# Swaps Around a Phenylalanine: A Nanobody Against a Cupredoxin Domain

A phenylalanine sits in a loop of this target, followed by a histidine and surrounded by glutamates. A binder here has to suit an aromatic ring and a good deal of negative charge at once. The target is a cupredoxin domain-containing protein from Pseudomonadota, and the binder is a nanobody. Every structure and every verdict below comes from computation, not from a binding measurement.

Target sequence: MKKLLISLFFLAPALALAQTPEFRITIKDHRFTPAEVRVPANKKIKLIVANEDSTSEEFESHPLNREKVIPGKSKAQIFIGPLKPGRYPFVGEFHEATAKGVIVAE

Starting nanobody: QVQLQESGGGLVQAGGSLRLSCAASGNVSSSDPMGWYRQAPGKEREFVAGIDTDGTNYADSVKGRFTISRDNAKNTVYLQMNSLKPEDTAVYYCAALVASEVRKYWGQGTQVTVSS

Here is the predicted structure of the unmutated complex.
Amino acid sequence: MKKLLISLFFLAPALALAQTPEFRITIKDHRFTPAEVRVPANKKIKLIVANEDSTSEEFESHPLNREKVIPGKSKAQIFIGPLKPGRYPFVGEFHEATAKGVIVAE
Amino acid sequence: QVQLQESGGGLVQAGGSLRLSCAASGNVSSSDPMGWYRQAPGKEREFVAGIDTDGTNYADSVKGRFTISRDNAKNTVYLQMNSLKPEDTAVYYCAALVASEVRKYWGQGTQVTVSS
């Protein structure tokens, strides 16, 4: 009787690399565009904040616990979350009257 | 290393005026935004006024009473505070956004006390 050796070849499923959802915000004329950014709740989020003004600005949000200086004519990556569903205000700290926005996690 | 040095704080009666100064040293450009913040006892630090090459902006609570200005030759920012109220009592901090270092700097603060 021939002994059949069955090699158990474990094919690990190819894990699709999950991309961090990316959202873009522009600072121009000391205003955020879009001012309301809808993001998926309970996921890590990458924000790209592009400062098109010639002067530095600071993205600041107490609810997000984030504070990032963005020089004029430059951009920054800001990671946030995972966020519970809700609203998370942010400002341009040196232009709070005009540079306002909100992250809406849903 | 950037340093910000505030001066001009003190005790004043309600309705009076004070002028704060903030002298910047080190690698602070005339195009770097500068501004004033304040912190009252038991409260969070709040924005008061800012200035950059595009102009000035103010918190609603101080509009019409406070004026920010800048002397680029002296690398100095001023806060003219008029019609002072007891609610304006706080430590006032100078701040600058320094683009070349991608960093915000703070002064040590100066006490402003407005008596009724």
């Amino acid at each position: 009787m021939k002994k059949l050796l069955i090699s158990l070849f474990f094919l690990a499923p190819a894990l699709a690399l999950a991309q961090t959802p990316e959202f873009r915000i522009t600072i121009k004329d000391h205003r955020f565009t879009p001012a309301e950014v809808r993001v998926p709740a309970n996921k890590k989020i990458k924000l790209i904040v592009a400062n098109e003004d010639s002067t530095s600005e600071e993205f600041e949000s107490h609810p997000l616990n984030r504070e990032k200086v963005i020089p004029g004519k430059s951009k920054a990556q800001i990671f946030i979350g995972p966020l519970k569903p809700g609203r998370y205000p942010f400002v341009g700290e040196f232009h709070e009257a005009t540079a306002k926005g909100v992250i809406v996690a849903e | 290393q950037v340093q910000l040095q505030e001066s001009g704080g003190g005790l004043v009666q309600a309705g009076g005026s004070l002028r704060l100064s903030c002298a910047a040293s080190g690698n602070v450009s005339s195009s770097d935004p500068m501004g004033w913040y304040r912190q009252a006892p038991g409260k969070e630090r709040e924005f008061v006024a800012g200035i950059d090459t595009d102009g000035t902006n103010y918190a609603d609570s101080v509009k019409g009473r406070f004026t920010i200005s800048r002397d680029n030759a002296k690398n100095t920012v001023y806060l003219q505070m008029n019609s002072l109220k007891p609610e304006d009592t706080a430590v006032y901090y100078c701040a600058a956004l320094v683009a070349s270092e991608v960093r915000k700097y703070w002064g040590q603060g100066t006490q402003v006390t407005v008596s009724s």

Residues are numbered sequentially along each chain shown. The phenylalanine is the target's Phe94. In the starting model, the binder's Pro33 (CDR1), Tyr37 (framework) and Leu97 (CDR3) all pack against it. In CDR2, Asp52 hydrogen-bonds to target His95, Asp54 to target His30, and Asn57 to the backbone of Phe94. In CDR3, Val102 touches target Pro71 and Lys104 forms a salt bridge with target Glu58.

Each round tries its swaps on the working design, the best one so far. Guess before reading on.

## Thr53→Ile with Leu97→Arg

What happens when CDR2 gains a greasier side chain and the CDR3 leucine becomes a positive one?

Prediction: the pair scores far below the working design, which stays unchanged. Leu97 packs on target Ser56, Glu57, Glu58 and Phe94, while Thr53 only grazes Thr55. With both swaps, the model finds no reliable placement. Arginine might be drawn to the glutamates, but it probably gives up nonpolar contact with Phe94.

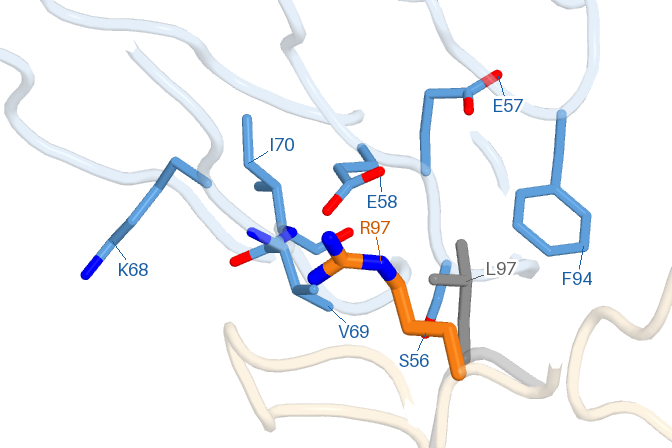
Leu97→Arg laid onto the earlier design's pose, with the old side chain gray, the new one orange and target residues, including Glu57, Glu58 and Phe94, blue. Each close-up shows one of several predicted models, with close polar atoms joined by dashes; some don't hold up in repeat predictions, and the text doesn't count them.

## Ala96→Ile with Leu97→Met

Can two neighboring CDR3 positions take larger or more flexible nonpolar side chains?

Prediction: this is a poorer predicted binder, by a plain margin rather than a collapse, and the working design stands. Met97 keeps all of Leu97's contacts and adds target Val69, while Ile96 just reaches Phe94. Tyr37 even gains a hydrogen bond to the backbone of Glu93. The contacts do not explain the loss.

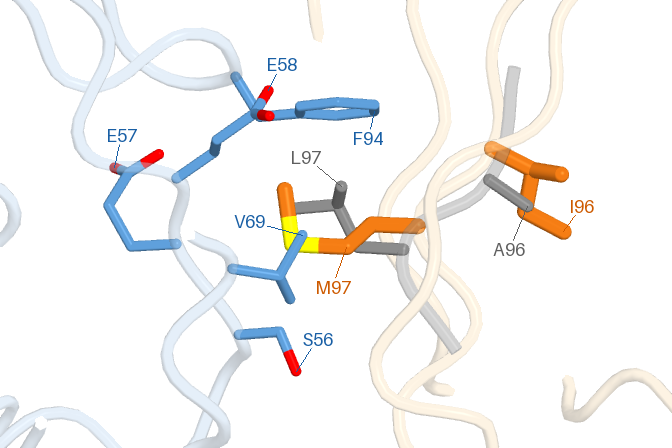
Leu97→Met and Ala96→Ile beside target residues Glu57, Glu58, Val69 and Phe94.

## Asp52→Glu with Ala99→Val

Does a longer acid in CDR2 do the same job as the shorter one, when CDR3 also gains a little bulk?

Prediction: the double swap is expected to reduce affinity sharply, so it is not carried forward. Asp52 touches target Thr55 and hydrogen-bonds to His95; Ala99 lies lightly against Ser56 and Pro71. The new model gives no trustworthy pose. Glutamate keeps the charge but adds length, which may not fit here, and valine's extra size could equally be at fault.

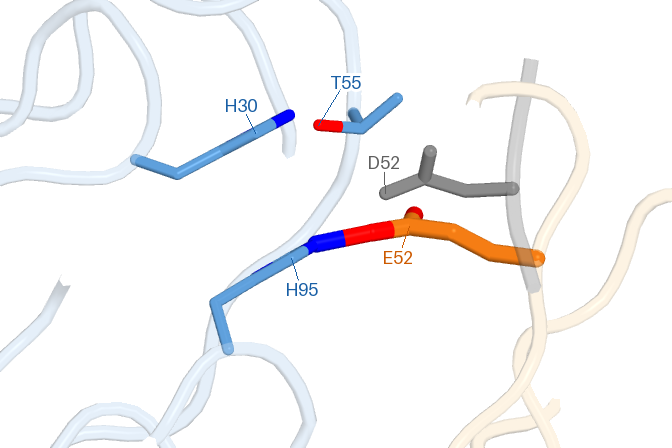
Asp52→Glu near target residues His30, Thr55 and His95.

## Leu97→Asn with Val102→Tyr

What if one CDR3 contact turns polar while another turns aromatic?

Prediction: far below the working design, which is kept. Leu97 covers Phe94 and its neighbors, and Val102 packs on target Pro71; neither contact can be read in the variant, whose pose is unreliable. Asparagine is a polar stand-in for a nonpolar side chain, a likely cost next to Phe94, though the tyrosine's share is unknown.

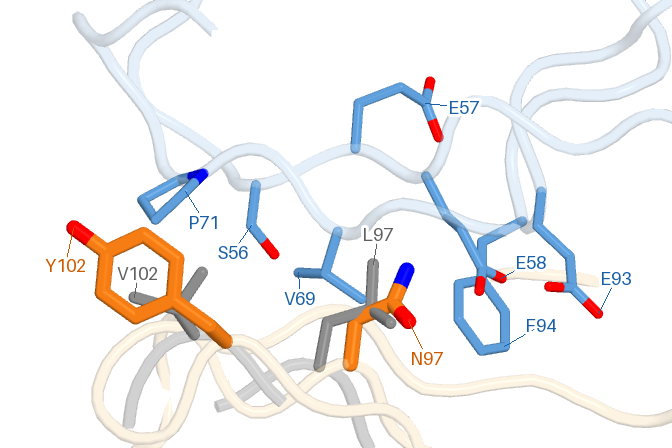
Leu97→Asn and Val102→Tyr near target residues Glu58, Pro71 and Phe94.

## Asp54→Phe with Lys104→His

Can an aromatic replace the CDR2 acid while histidine replaces the CDR3 lysine?

Prediction: a much poorer predicted binder, and the working design is retained. Asp54 hydrogen-bonds to target His30, and Lys104 pairs with Glu58. The model loses confidence in the whole arrangement. Phenylalanine cannot make Asp54's side-chain hydrogen bond, and histidine is usually less positively charged than lysine, so both swaps plausibly weaken polar contacts.

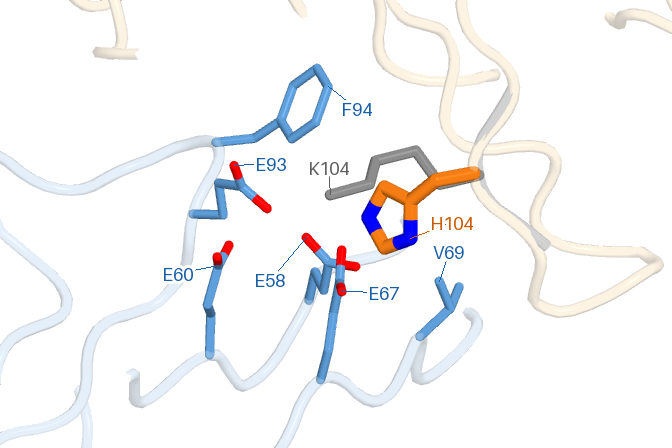
Lys104→His laid onto the earlier design's pose, near target residues Glu58, Glu60 and Glu93.

## Ser31→Thr with Ala99→Trp

How does the site respond to a small change in CDR1 and a very large one in CDR3?

Prediction: the variant scores far below the working design, which does not change. Ser31 only brushes target Thr55, and Ala99 lies lightly against Ser56 and Pro71. No dependable pose remains. Tryptophan's bulk is the likelier problem, since serine to threonine is a modest step, but the round does not separate them.

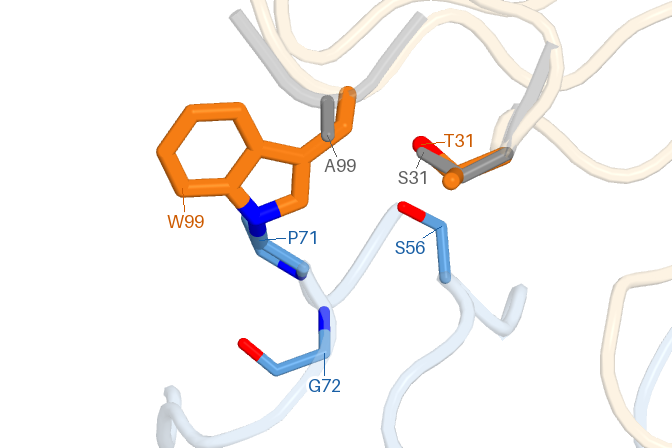
Ala99→Trp and Ser31→Thr near target residues Ser56, Pro71 and Gly72.

## Val102→Glu with Arg103→Lys

Is an acid welcome at the CDR3 position beside Pro71, with a like-charged swap next door?

Prediction: yes; the pair scores above the working design by a plain margin and replaces it. Glu102 still packs on target Pro71 and now forms a salt bridge with target Lys68. Lys103, like Arg103, only skims Val69. Tyr37 also gains a hydrogen bond to the backbone of Glu93. Opposite charges meeting at Lys68 probably help, although the swaps were not tested apart.

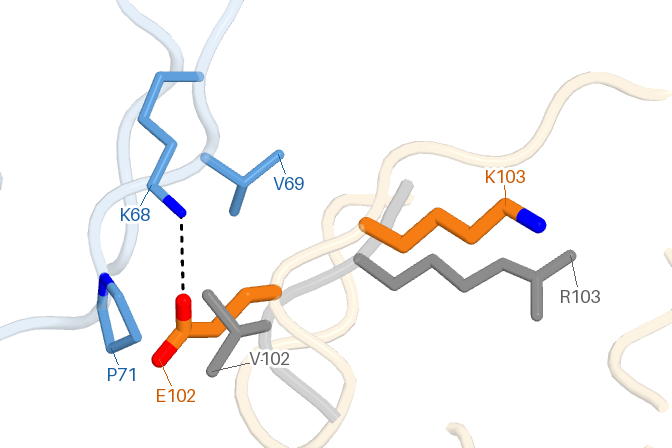
Val102→Glu and Arg103→Lys near target residues Lys68, Val69 and Pro71.

## Pro33→Leu with Gly35→Leu

Starting now from the design with Glu102 and Lys103, can CDR1 hold two leucines?

Prediction: affinity is expected to fall steeply, and the working design stays. Pro33 packs on target Ser56 and Phe94, and Gly35 sits close to Phe94. The variant has no credible pose. Both replacements are nonpolar, so polarity is not the obvious trouble; added bulk at the glycine may be.

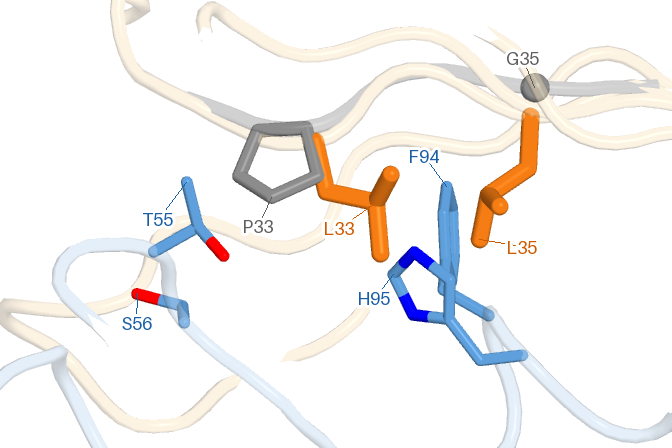
Pro33→Leu and Gly35→Leu laid onto the earlier design's pose, near target residues Ser56 and Phe94.

## Asp52→Leu with Ala95→Thr

What follows if CDR2 gives up its hydrogen bond to His95, while a small CDR3 residue becomes threonine?

Prediction: a far better predicted binder, and the new working design. Leu52 loses the hydrogen bond yet packs on both Thr55 and His95 of the target. Thr95 keeps Ala95's contact with Phe94. Elsewhere, Tyr37 now hydrogen-bonds to Glu96 and to the backbone of Phe94, losing its bond to the backbone of Glu93, and Phe47 joins in against Phe94. Nonpolar contact at position 52 seems to outweigh the lost polar one, but the credit belongs to the pair.

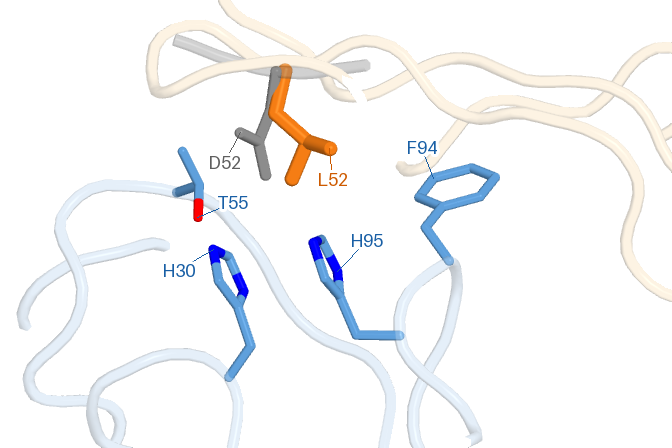
Asp52→Leu near target residues Thr55, Phe94 and His95.

## Pro33→Leu with Glu102→Leu

With Leu52 and Thr95 in place, does leucine suit CDR1 and the end of CDR3?

Prediction: the result lands far below the working design, which is kept. Pro33 contacts target Ser56 and Phe94; Glu102 holds the salt bridge to Lys68. The pose is no longer believable. Leucine has no charge to offer Lys68, a plausible part of the loss.

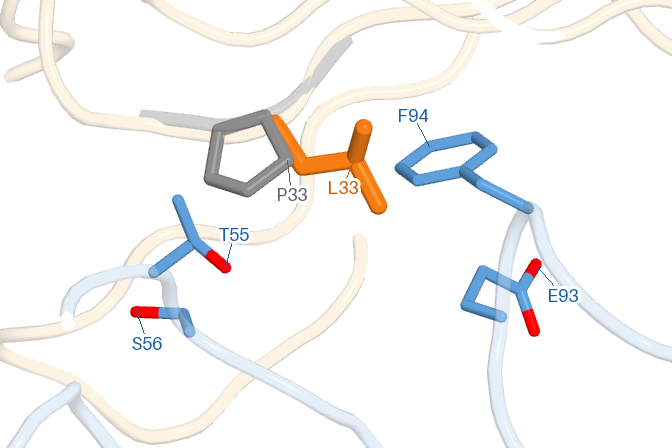
Pro33→Leu laid onto the earlier design's pose, near target residues Ser56, Glu93 and Phe94.

## Val98→Pro with Lys104→Phe

Could CDR3 accept a proline and trade its lysine for an aromatic ring?

Prediction: this is a far poorer predicted binder, so nothing is carried forward. In the working design Lys104 forms salt bridges with target Glu58, Glu60 and Glu93, while Val98 merely grazes Val69. The model cannot place the variant with confidence. Phenylalanine carries no charge to answer three glutamates, and proline may also disturb the loop.

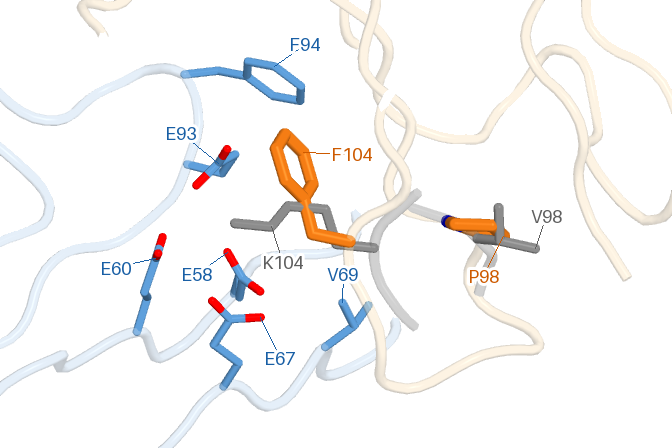
Lys104→Phe and Val98→Pro laid onto the earlier design's pose, near target residues Glu58, Glu60 and Glu93.

## Leu97→Lys with Ala99→Ser

So many glutamates lie nearby: would a lysine at position 97 profit from them?

Prediction: no; the pair scores far below the working design, which remains. Leu97 now packs on target Ser56, Glu57, Glu58, Val69, Glu93 and Phe94, and Ala99 on Pro71. No confident model replaces that. Charge attraction apparently does not make up for losing a compact nonpolar side chain, though serine's effect is not isolated.

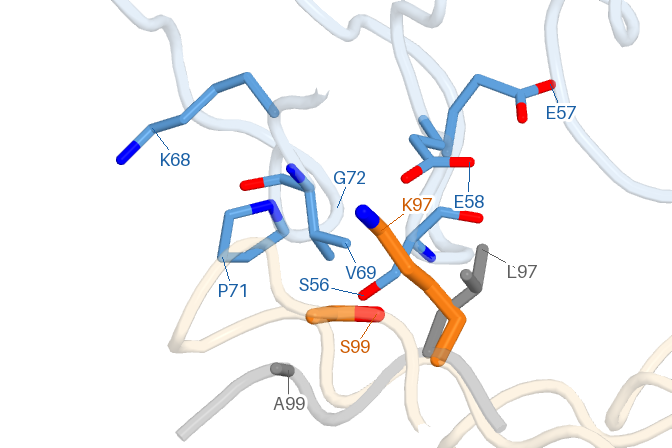
Leu97→Lys and Ala99→Ser laid onto the earlier design's pose, near target residues Glu57, Glu58 and Pro71.

## Thr95→Ile with Leu97→Thr

What if the polar and nonpolar characters of these two CDR3 positions are roughly exchanged?

Prediction: a large drop in expected affinity, with the working design unchanged. Thr95 packs on target Phe94, and Leu97 makes its broad set of contacts. Neither survives in a pose worth trusting. Threonine is smaller and more polar than leucine, so it probably covers less of the site.

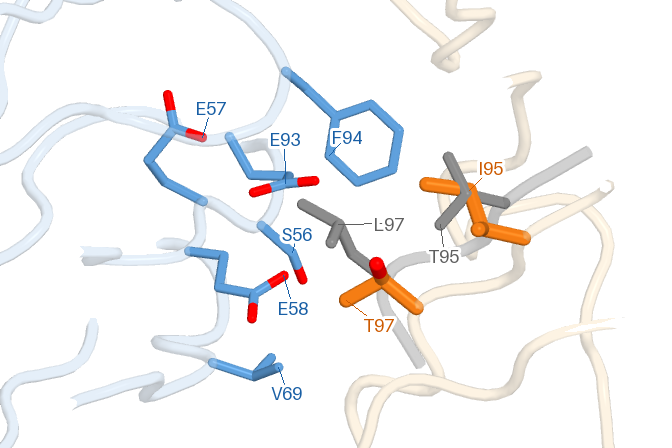
Leu97→Thr and Thr95→Ile near target residues Glu58, Val69 and Phe94.

## Pro33→Leu with Asp54→Ser

Can serine, still polar, replace the CDR2 acid when leucine enters CDR1?

Prediction: the swaps make a much poorer predicted binder, and the working design holds. Asp54 hydrogen-bonds to target His30; Pro33 packs on Ser56 and Phe94. The variant's placement is unreliable. Serine can hydrogen-bond but is shorter and uncharged, which may leave His30 poorly served.

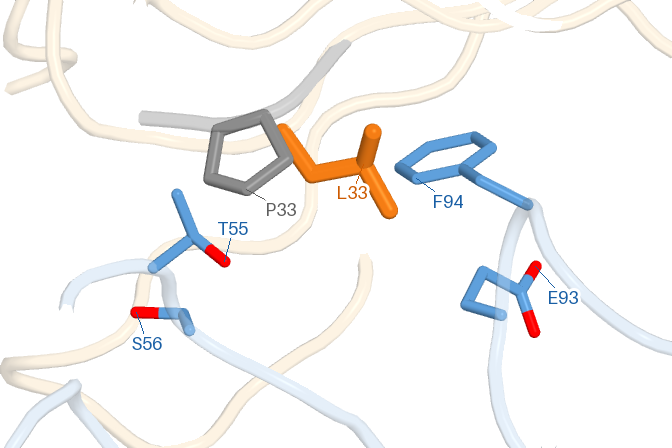
Pro33→Leu laid onto the earlier design's pose, near target residues Ser56 and Phe94.

## Gly35→Asp with Leu97→Ile

Leucine and isoleucine are equal in size; is the shape difference tolerated when an acid also enters CDR1?

Prediction: the score falls far below the working design, which is kept. Gly35 lies near target Phe94, and Leu97 spans Ser56 to Phe94. Confidence in the pose disappears. An acid close to Phe94 and several glutamates is an unfavorable placement of charge, so isoleucine cannot be blamed alone.

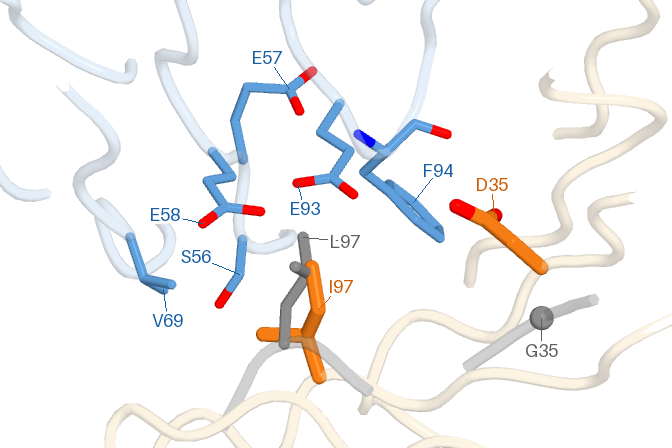
Leu97→Ile and Gly35→Asp near target residues Glu58, Glu93 and Phe94.

## Gly35→Leu with Leu52→Met

Will a more flexible nonpolar side chain do at position 52, with leucine in place of the CDR1 glycine?

Prediction: it is expected to reduce affinity greatly, and the working design stays. Leu52 packs on target Thr55 and His95, while Gly35 is just within reach of Phe94. The model gives no firm pose. Methionine is also nonpolar, so the added bulk at position 35 is a reasonable suspect, not a proven one.

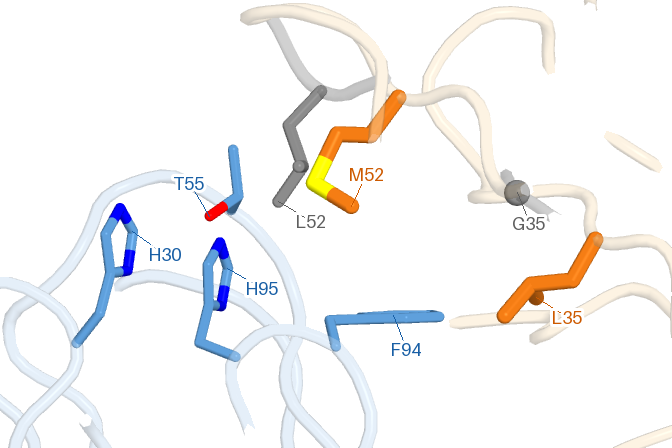
Leu52→Met and Gly35→Leu near target residues Thr55, Phe94 and His95.

## The best design and what this target wants

The overall best is the design carrying Asp52→Leu, Ala95→Thr, Val102→Glu and Arg103→Lys. It is predicted to be far better than the start.

Final nanobody: QVQLQESGGGLVQAGGSLRLSCAASGNVSSSDPMGWYRQAPGKEREFVAGILTDGTNYADSVKGRFTISRDNAKNTVYLQMNSLKPEDTAVYYCTALVASEEKKYWGQGTQVTVSS

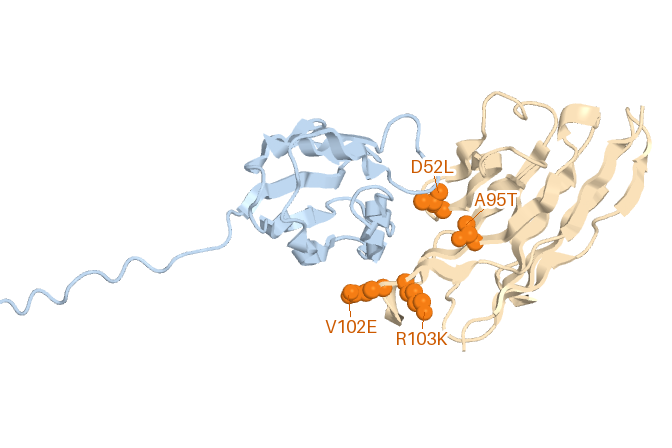
The whole final complex, with the target pale blue, the binder pale orange and the side chains that differ from the start shown as orange spheres.

The predictions favor a nonpolar center with charges placed around it. Leu97 carries the middle, against Phe94 and its neighbors: charged, polar and other nonpolar replacements all score lower, always alongside a second swap. Leucine at position 52 suits Thr55 and His95, and threonine at 95 comes with it in the successful pair.

Around that center, charge should match charge. An acid at position 102 can meet Lys68, a lysine at 104 can meet Glu58, Glu60 and Glu93, and Asp54 can serve His30. The replacements tried for Lys104 and Asp54 all sit in failing pairs.

Pro33, Gly35 and Ala99 are best left alone: every pair that changes one of them scores far lower. Avoid bulk or an acid at position 35, and do not expect a positive charge at position 97 to pay for lost nonpolar contact. Because every round changes two residues, these are leanings for single positions, not isolated effects.